Engineer: The target is a TfoX/Sxy family protein from Chryseobacterium: MYNEQLVNRIRETLMHENNVIEKKMFQGLSFMVDDKLCIGVRNEEILCRIDPQQAELELEKEYCRPMIHGKRVAKGYIFVSKEGYHKNKDFQYYIDLCLAYNKVVQKAKKK

The starting antibody Fv, numbered sequentially along each chain, is: VH: EVQLQQSGPELVKPGASVKISCKASGYTFTTYYMNWVKQSHGKNLEWIGLIDPDDGDTRYNQKFKGKATLTVDKSSRTAYMELLSLTSEDSAVYYCARLMRKSKKMDVWGAGTTVTVSS VL: DIQMTQTTSSLSASLGDRVTISCRASQDIIVAVHWYQQKPDGTVNLLIFYAVILRSGVPSRFSGSGSGTDYSLTISNLEQEDIATYFCQQAFPEPYTFGGGTKLEIK

Folding the sequences together gives this model.
């Protein structure tokens, strides 16, 4: 389940990326950039794949929570609730974190 | 810097009431829950309840309903806990702690307020 | 109410040691466990949240692990400042509950 207005907002921020594929994943919609999960939507939350050390800092924030996968914390994945991305500059901040990590995640570095 | 400054120690008689305070600074007071924790005999920690400073809504541990009353004053960024009908079992250190709405972690604690009920 | 059990109430170790403090929940709490350090002066610090995430500013010698009902806090390379009582807290349902604490002493 995912909010269509939020999905469209993400589409607009990713329109300059060349290899973007949308897939239904994690009970929502995920955006794959260069065949790697970059950002997702579940209900009104955004799922961000970011540098794992940065994720620990973001998880200290009020409106961020970890992704639980296989009964374990998925390192580098955070959910940001609506209150955390409501302002346009905060929304762009999380998009930028996702795109920056997407460029350096292990698959991108292997050629 | 995020800080919670608690009022000083209280020496009170059985049957009386006491109201202790917790003044917040360094963050937007209404963004986080404020909650209170009792520490008995220097070891056992018990959650008393929380208050949402934005609207004053409260939730209590059933054990402390009727014993503790939580309030806030937004203008002074201060949380209060009143303890009623004090007995020797209420002698403890009482902490206020900022509570995250999603994770329910208590990321900032006050220094504690010692309440001593003497007969 | 969920009971959190720290079976070791007191623990003595040497500087430089690795110690592990255990915490067991009466039911699965899906990594909703936080760890606190209470110094002898009463100061309480959050160390670890969601069982495994180290709070910024906390030394890397602290770590957390576990899932389901069984959780632990590990302190490697023990230092004098680590003299404290350590508490786990479940954050799954209200009322939030704490373990009984493990007092760490340096011999």
């Amino acid at each position: 389940m995912y909010n269509e207005q939020l999905v469209n907002r993400i589409r607009e921020t990713l329109m300059h990326e060349n290899n973007v594929i949308e897939k239904k994943m994690f009970q929502g919609l995920s955006f794959m950039v260069d065949d790697k999960l970059c950002i997702g939507v579940r209900n009104e939350e955004i799922l961000c794949r970011i540098d794992p050390q940065q994720a620990e800092l973001e998880l200290e924030k009020e409106y961020c929570r970890p992704m639980i996968h296989g009964k374990r914390v998925a390192k580098g994945y955070i959910f940001v609730s609506k209150e955390g991305y409501h302002k346009n500059k905060d929304f762009q901040y999380y998009i930028d974190l996702c795109l920056a990590y997407n460029k350096v995640v292990q698959k991108a570095k292997k050629k | 810097e995020v800080q919670l400054q608690q009022s000083g120690p209280e020496l009170v008689k059985p049957g009386a009431s006491v109201k202790i305070s917790c003044k917040a600074s360094g963050y937007t007071f209404t963004t986080y829950y404020m909650n209170w924790v009792k520490q008995s005999h220097g070891k056992n920690l018990e959650w008393i309840g929380l208050i949402d400073p934005d609207d004053g809504d409260t939730r209590y541990n059933q054990k402390f309903k009727g014993k503790a009353t939580l309030t806030v004053d937004k203008s002074s960024r201060t949380a209060y806990m009143e303890l009623l009908s004090l007995t020797s079992e209420d002698s403890a250190v009482y902490y206020c702690a900022r509570l995250m709405r999603k994770s329910k972690k208590m990321d900032v604690w006050g220094a504690g307020t010692t309440v001593t009920v003497s007969s | 109410d969920i009971q959190m059990t720290q079976t070791t109430s007191s623990l003595s170790a040497s500087l430089g040691d690795r110690v592990t403090i255990s915490c067991r929940a009466s039911q699965d709490i899906i990594v909703a466990v936080h760890w606190y350090q209470q110094k002898p002066d009463g100061t309480v610090n959050l160390l670890i949240f969601y069982a495994v995430i180290l709070r910024s500013g906390v030394p890397s010698r602290f770590s957390g692990s576990g899932s389901g009902t069984d959780y632990s806090l590990t302190i490697s390379n023990l230092e004098q400042e680590d003299i404290a009582t350590y508490f786990c807290q479940q954050a799954f349902p209200e009322p939030y509950t704490f373990g009984g604490g493990t007092k760490l002493e340096i011999k």

Analyst: All structures and outcomes here are computed predictions, untested by experiment.

Engineer: Is light-chain Phe49→Tyr/Tyr50→Ile harmful or helpful?

Analyst: Very harmful, the predictions suggest. In the parent, framework Phe49 rests against target Leu59 and Glu60, and CDR-L2 Tyr50 against target Pro66. The candidate has no reliable pose, but adding a hydroxyl to one ring and removing the other may spoil that fit.

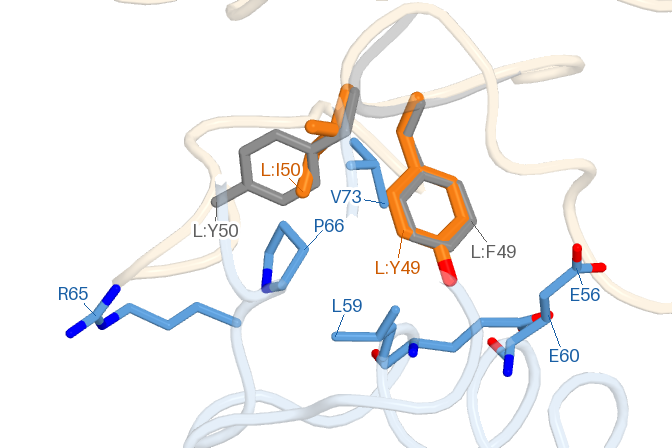
Light-chain Phe49→Tyr/Tyr50→Ile is overlaid on the parent's pose, with old side chains gray, new ones orange, and target residues including Leu59, Glu60 and Pro66 blue. The close-ups each come from a single predicted structure, whose polar contacts are dashed; the text goes by what most predictions agree on, which may be fewer bonds.

Engineer: Classify binding after heavy-chain Tyr32→Arg with light-chain Phe49→His/Val52→Leu: increased, decreased or unchanged?

Analyst: Sharply decreased, as modelled. The parent's CDR-H1 Tyr32 meets target Glu62, and CDR-L2 Val52 meets target Val73. New contacts are uncertain, though polar histidine may suit target Leu59 less than phenylalanine does.

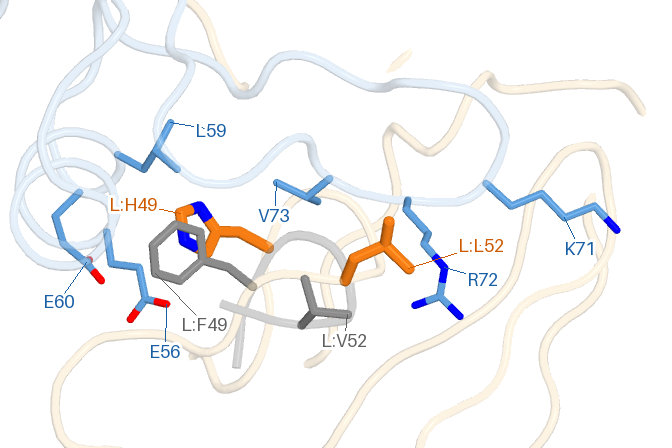
Light-chain Phe49→His/Val52→Leu appears with target Leu59, Glu60 and Val73.

Engineer: Should I prioritize heavy-chain Tyr32→Lys/Arg101→Gly?

Analyst: No, predicted binding falls steeply. CDR-H3 Arg101 holds target Glu62 through a salt bridge, packing and a backbone hydrogen bond. Glycine removes the charged side chain and may loosen the loop. Even with a new lysine, no dependable pose emerges.

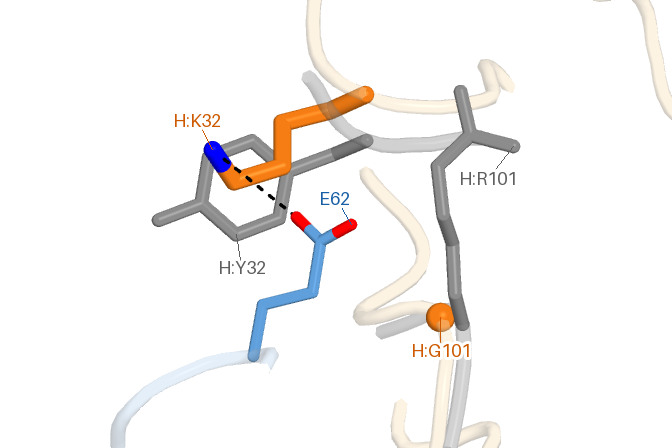
Heavy-chain Tyr32→Lys/Arg101→Gly appears with target Glu62.

Engineer: Briefly, what's the effect of heavy-chain Lys102→Pro/Lys105→His with light-chain Val31→Ala?

Analyst: Strongly negative, by prediction. In the parent's CDR-H3, Lys102 only grazes the target, while Lys105 hydrogen-bonds to the backbone of target Leu59. CDR-L1 Val31 touches target Ile68. The candidate's placement is unclear; shorter side chains may miss those partners, and proline may distort the loop.

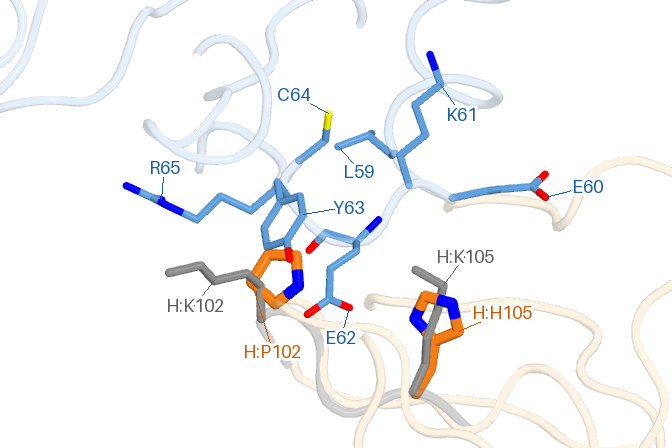
Heavy-chain Lys102→Pro/Lys105→His is overlaid on the parent's pose beside target Leu59 through Arg65.

Engineer: Does heavy-chain Thr31→Ile/Met100→Leu strengthen binding?

Analyst: No, computed binding stays about the same, so the parent stays. In CDR-H1, Ile31 packs against target Glu62, which threonine only brushes. In CDR-H3, Leu100 keeps methionine's contact with target Glu62 but loses target Lys61. The gain and loss may cancel.

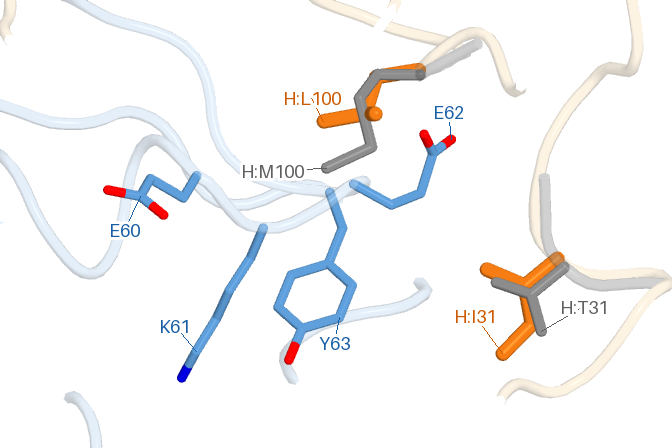
Heavy-chain Thr31→Ile/Met100→Leu appears with target Lys61, Glu62 and Tyr63.

Engineer: Is heavy-chain Met100→Leu with light-chain Phe49→Leu harmful or helpful?

Analyst: Harmful, apparently: predicted binding is weaker, with no trustworthy pose. Since the previous candidate tolerates Leu100, suspicion falls on losing the flat ring against target Leu59 and Glu60, though neither edit is isolated.

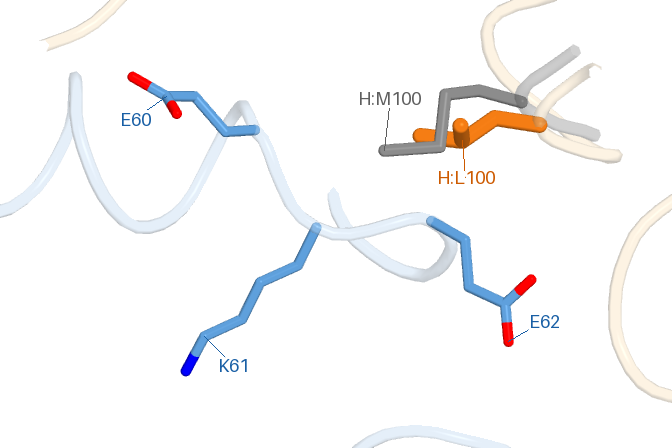
Heavy-chain Met100→Leu appears with target Glu60, Lys61 and Glu62.

Engineer: How would you classify binding after heavy-chain Tyr32→Ala with light-chain Val31→Tyr?

Analyst: Greatly decreased in the prediction. Alanine removes the ring lying against target Glu62, while tyrosine may be too bulky for valine's place beside target Ile68. Without a credible pose, both explanations remain inferences.

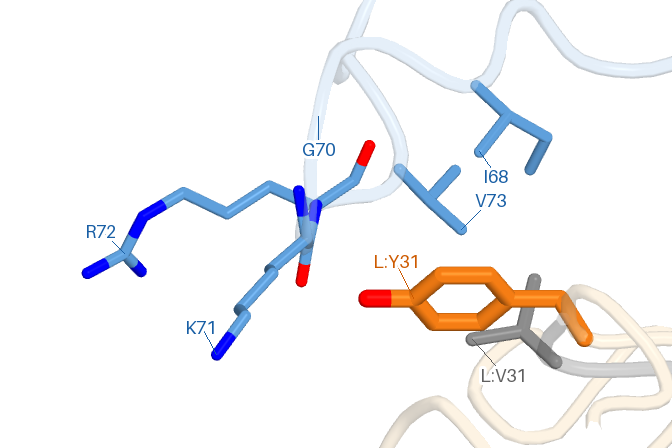
Light-chain Val31→Tyr appears with target Ile68, Lys71 and Val73.

Engineer: Should I prioritize heavy-chain Leu99→Glu/Lys104→Gln with light-chain Tyr96→Leu?

Analyst: No, expected binding drops heavily. None of these CDR-H3 and CDR-L3 residues steadily touches the target in the parent, and the candidate's pose is unresolved, so contacts don't explain it. Perhaps they support the loops' shapes.

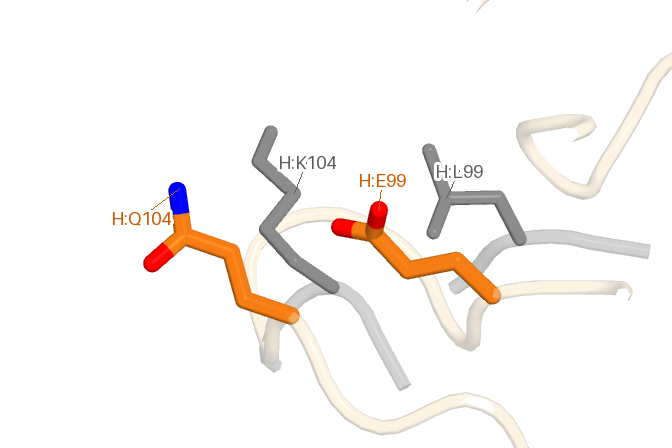
Heavy-chain Leu99→Glu/Lys104→Gln appears with no target residue close enough to draw.

Engineer: What's the effect of heavy-chain Met100→Leu/Lys102→Met/Ser103→Thr?

Analyst: Positive, as modelled, and this becomes the parent. Where Lys102 skims target Glu62 and Ser81, Met102 nestles against target Tyr63, Cys64, Arg65 and Ser81. Thr103 reaches target Arg65, whereas serine has no steady partner. Leu100 retains only target Glu62, and light-chain Tyr50 gains target Ile68. A flexible, uncharged side chain plausibly settles beside arginine more easily than lysine, although the edits share the credit.

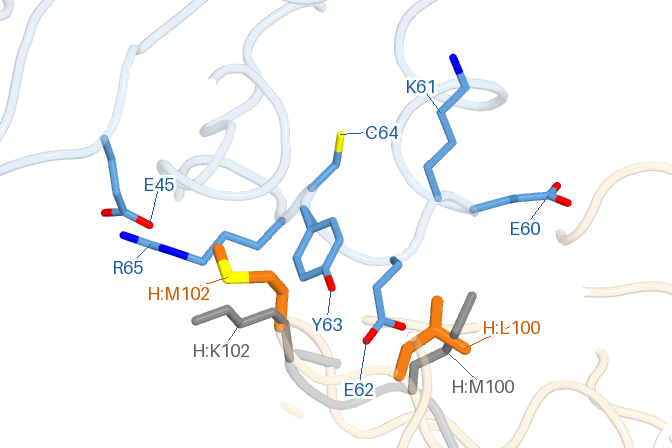
Heavy-chain Met100→Leu/Lys102→Met appears with target Glu62, Tyr63, Cys64 and Arg65.

Engineer: Does heavy-chain Arg101→Ser/Met102→Glu with light-chain Phe49→Tyr strengthen binding?

Analyst: No, predicted binding gets much weaker, and the pose is uncertain. Serine cannot keep the salt bridge to target Glu62, and glutamate puts charge where methionine packs, possibly repelling nearby target acids. The ring against target Leu59 also acquires a hydroxyl.

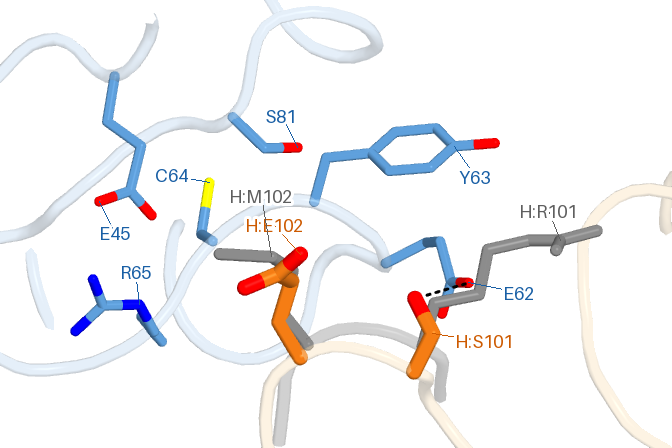
Heavy-chain Arg101→Ser/Met102→Glu appears with target Glu45, Glu62, Arg65 and Ser81.

Engineer: Is heavy-chain Tyr32→His/Asp52→Asn with light-chain Leu54→Arg harmful or helpful?

Analyst: Helpful, by prediction, and all three edits carry forward. His32 rests on target Glu62 as tyrosine does. CDR-H2 position 52 still lacks a steady contact, and CDR-L2 position 54 still just brushes target Glu56 and Glu60. The contacts don't explain the gain, but removing a negative charge and adding a positive one may suit this acidic patch.

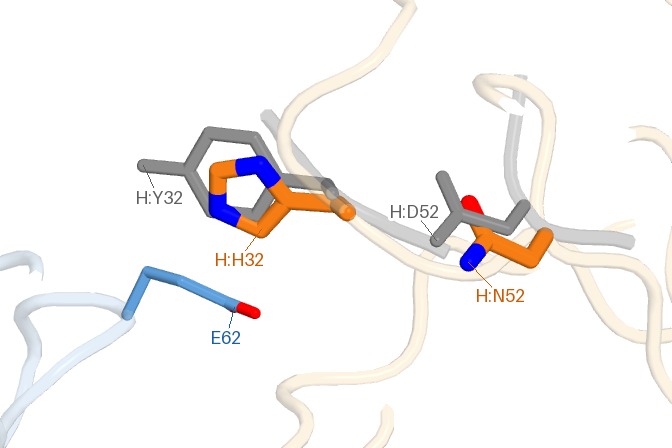
Heavy-chain Tyr32→His/Asp52→Asn appears with target Glu62.

Engineer: Classify binding after heavy-chain Leu100→Ile/Arg101→Ser with light-chain Ile53→Lys.

Analyst: Sharply decreased, as computed. In the parent, Leu100 and Arg101 engage target Glu62, and CDR-L2 Ile53 leans on target Glu56. Lysine could in principle pair with that acid, but no reliable pose supports this. Losing the arginine salt bridge is again a likely contributor.

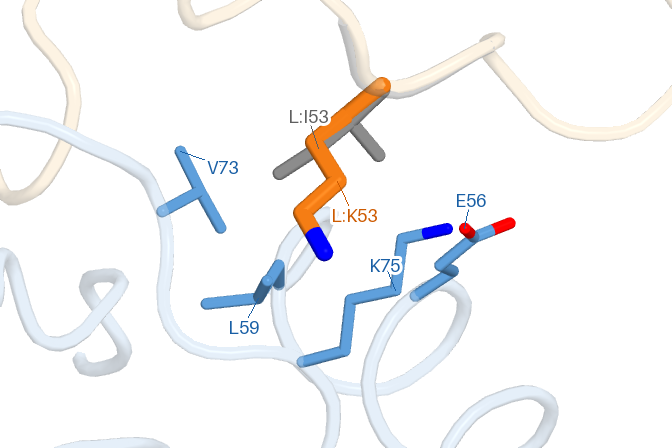
Light-chain Ile53→Lys is overlaid on the parent's pose beside target Glu56, Leu59, Val73 and Lys75.

Engineer: Should I prioritize heavy-chain Leu99→Phe with light-chain Val31→Leu?

Analyst: Yes, predicted binding rises, making this the parent. Val31 only grazes target Ile68, Lys71 and Val73 in the outgoing parent, whereas Leu31 packs against target Ile68 and Arg72, probably thanks to its longer reach. Phe99, like leucine, hardly meets target Glu62. Heavy-chain Leu100 picks up target Lys61, while light-chain Asp28 loses its salt bridge to target Lys71. Either edit could drive the gain.

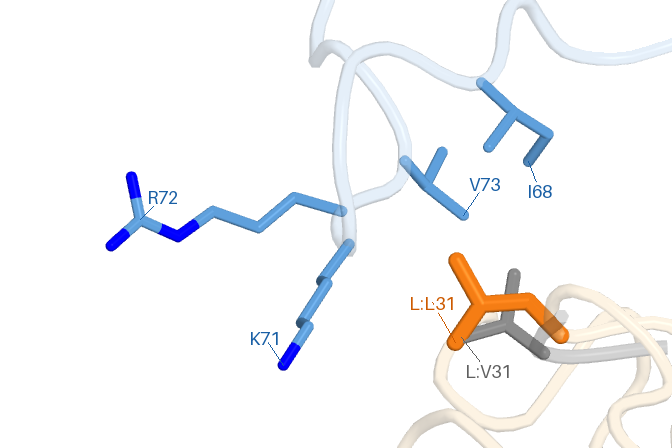
Light-chain Val31→Leu appears with target Ile68, Lys71, Arg72 and Val73.

Engineer: Briefly, what's the effect of heavy-chain Phe99→Tyr with light-chain Leu31→Tyr/Tyr50→Glu?

Analyst: Strongly negative in the prediction, with no settled pose. Tyr31 may crowd leucine's spot against target Ile68 and Arg72, and glutamate seems a poor substitute for a ring covering nonpolar target Pro66 and Ile68. The part played by Tyr99 is unclear.

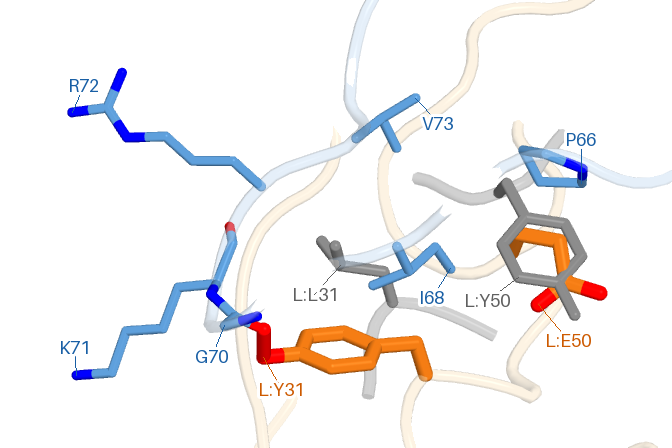
Light-chain Leu31→Tyr/Tyr50→Glu appears with target Pro66, Ile68 and Arg72.

Engineer: Does light-chain Leu31→Tyr/Tyr50→Asp/Arg54→Pro strengthen binding?

Analyst: No, modelled binding gets far weaker. New contacts cannot be assigned, but bulk and charge again replace the residues touching target Ile68. Proline also removes a positive charge near target Glu56 and Glu60 and may bend CDR-L2.

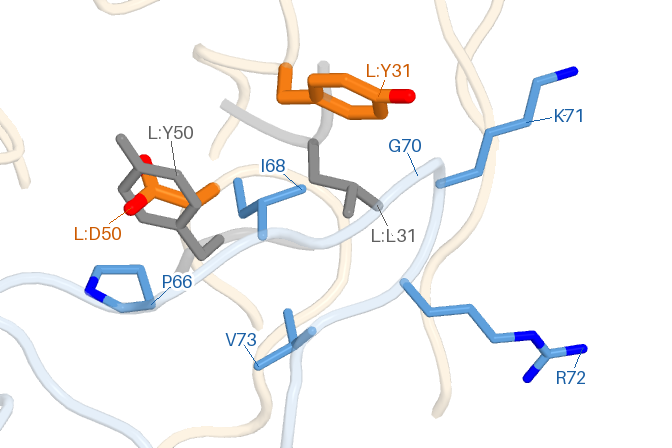
Light-chain Leu31→Tyr/Tyr50→Asp appears with target Pro66, Ile68 and Arg72.

Engineer: Which design is best overall?

Analyst: The one carrying heavy-chain Tyr32→His/Asp52→Asn/Leu99→Phe/Met100→Leu/Lys102→Met/Ser103→Thr and light-chain Val31→Leu/Leu54→Arg. It is predicted to bind far better than the start, with moderate confidence in its interface. Its sequence is: VH: EVQLQQSGPELVKPGASVKISCKASGYTFTTHYMNWVKQSHGKNLEWIGLINPDDGDTRYNQKFKGKATLTVDKSSRTAYMELLSLTSEDSAVYYCARFLRMTKKMDVWGAGTTVTVSS VL: DIQMTQTTSSLSASLGDRVTISCRASQDIILAVHWYQQKPDGTVNLLIFYAVIRRSGVPSRFSGSGSGTDYSLTISNLEQEDIATYFCQQAFPEPYTFGGGTKLEIK

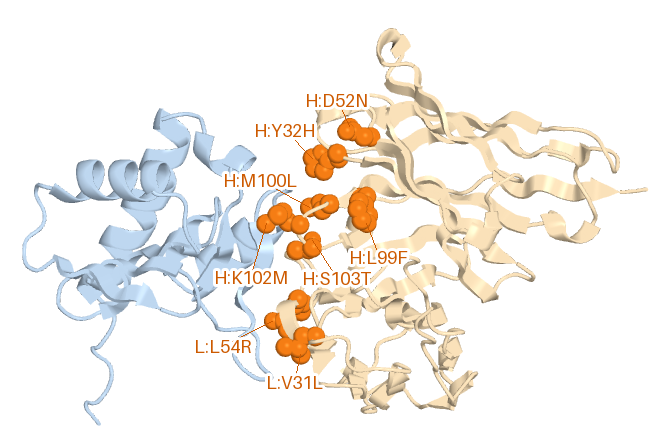
The final complex shows the target in pale blue, the binder in pale orange, and side chains differing from the start as orange spheres.

Engineer: What does this target want from a binder?

Analyst: The predictions favor positive charge near its acidic patch and snug packing alongside. On the heavy chain, that means Arg101 pairing with target Glu62, flanked by a ring at 32 and leucine or methionine at 100. Uncharged Met102 and Thr103 cover the area around target Arg65, and Lys105 hydrogen-bonds to the backbone of target Leu59.

On the light chain, they favor Phe49 against the target helix at Leu59 and Glu60, Tyr50 over target Pro66 and Ile68, and a medium aliphatic residue at 31. Val52 and Ile53 cover target Val73, while Ser56 hydrogen-bonds to target Glu60.

They disfavor replacing heavy-chain Arg101 or light-chain Phe49 or Tyr50, putting tyrosine at light-chain 31, and adding acids or prolines to CDR-H3 or CDR-L2. Each warning comes from combined edits, so blame on any single residue remains an inference.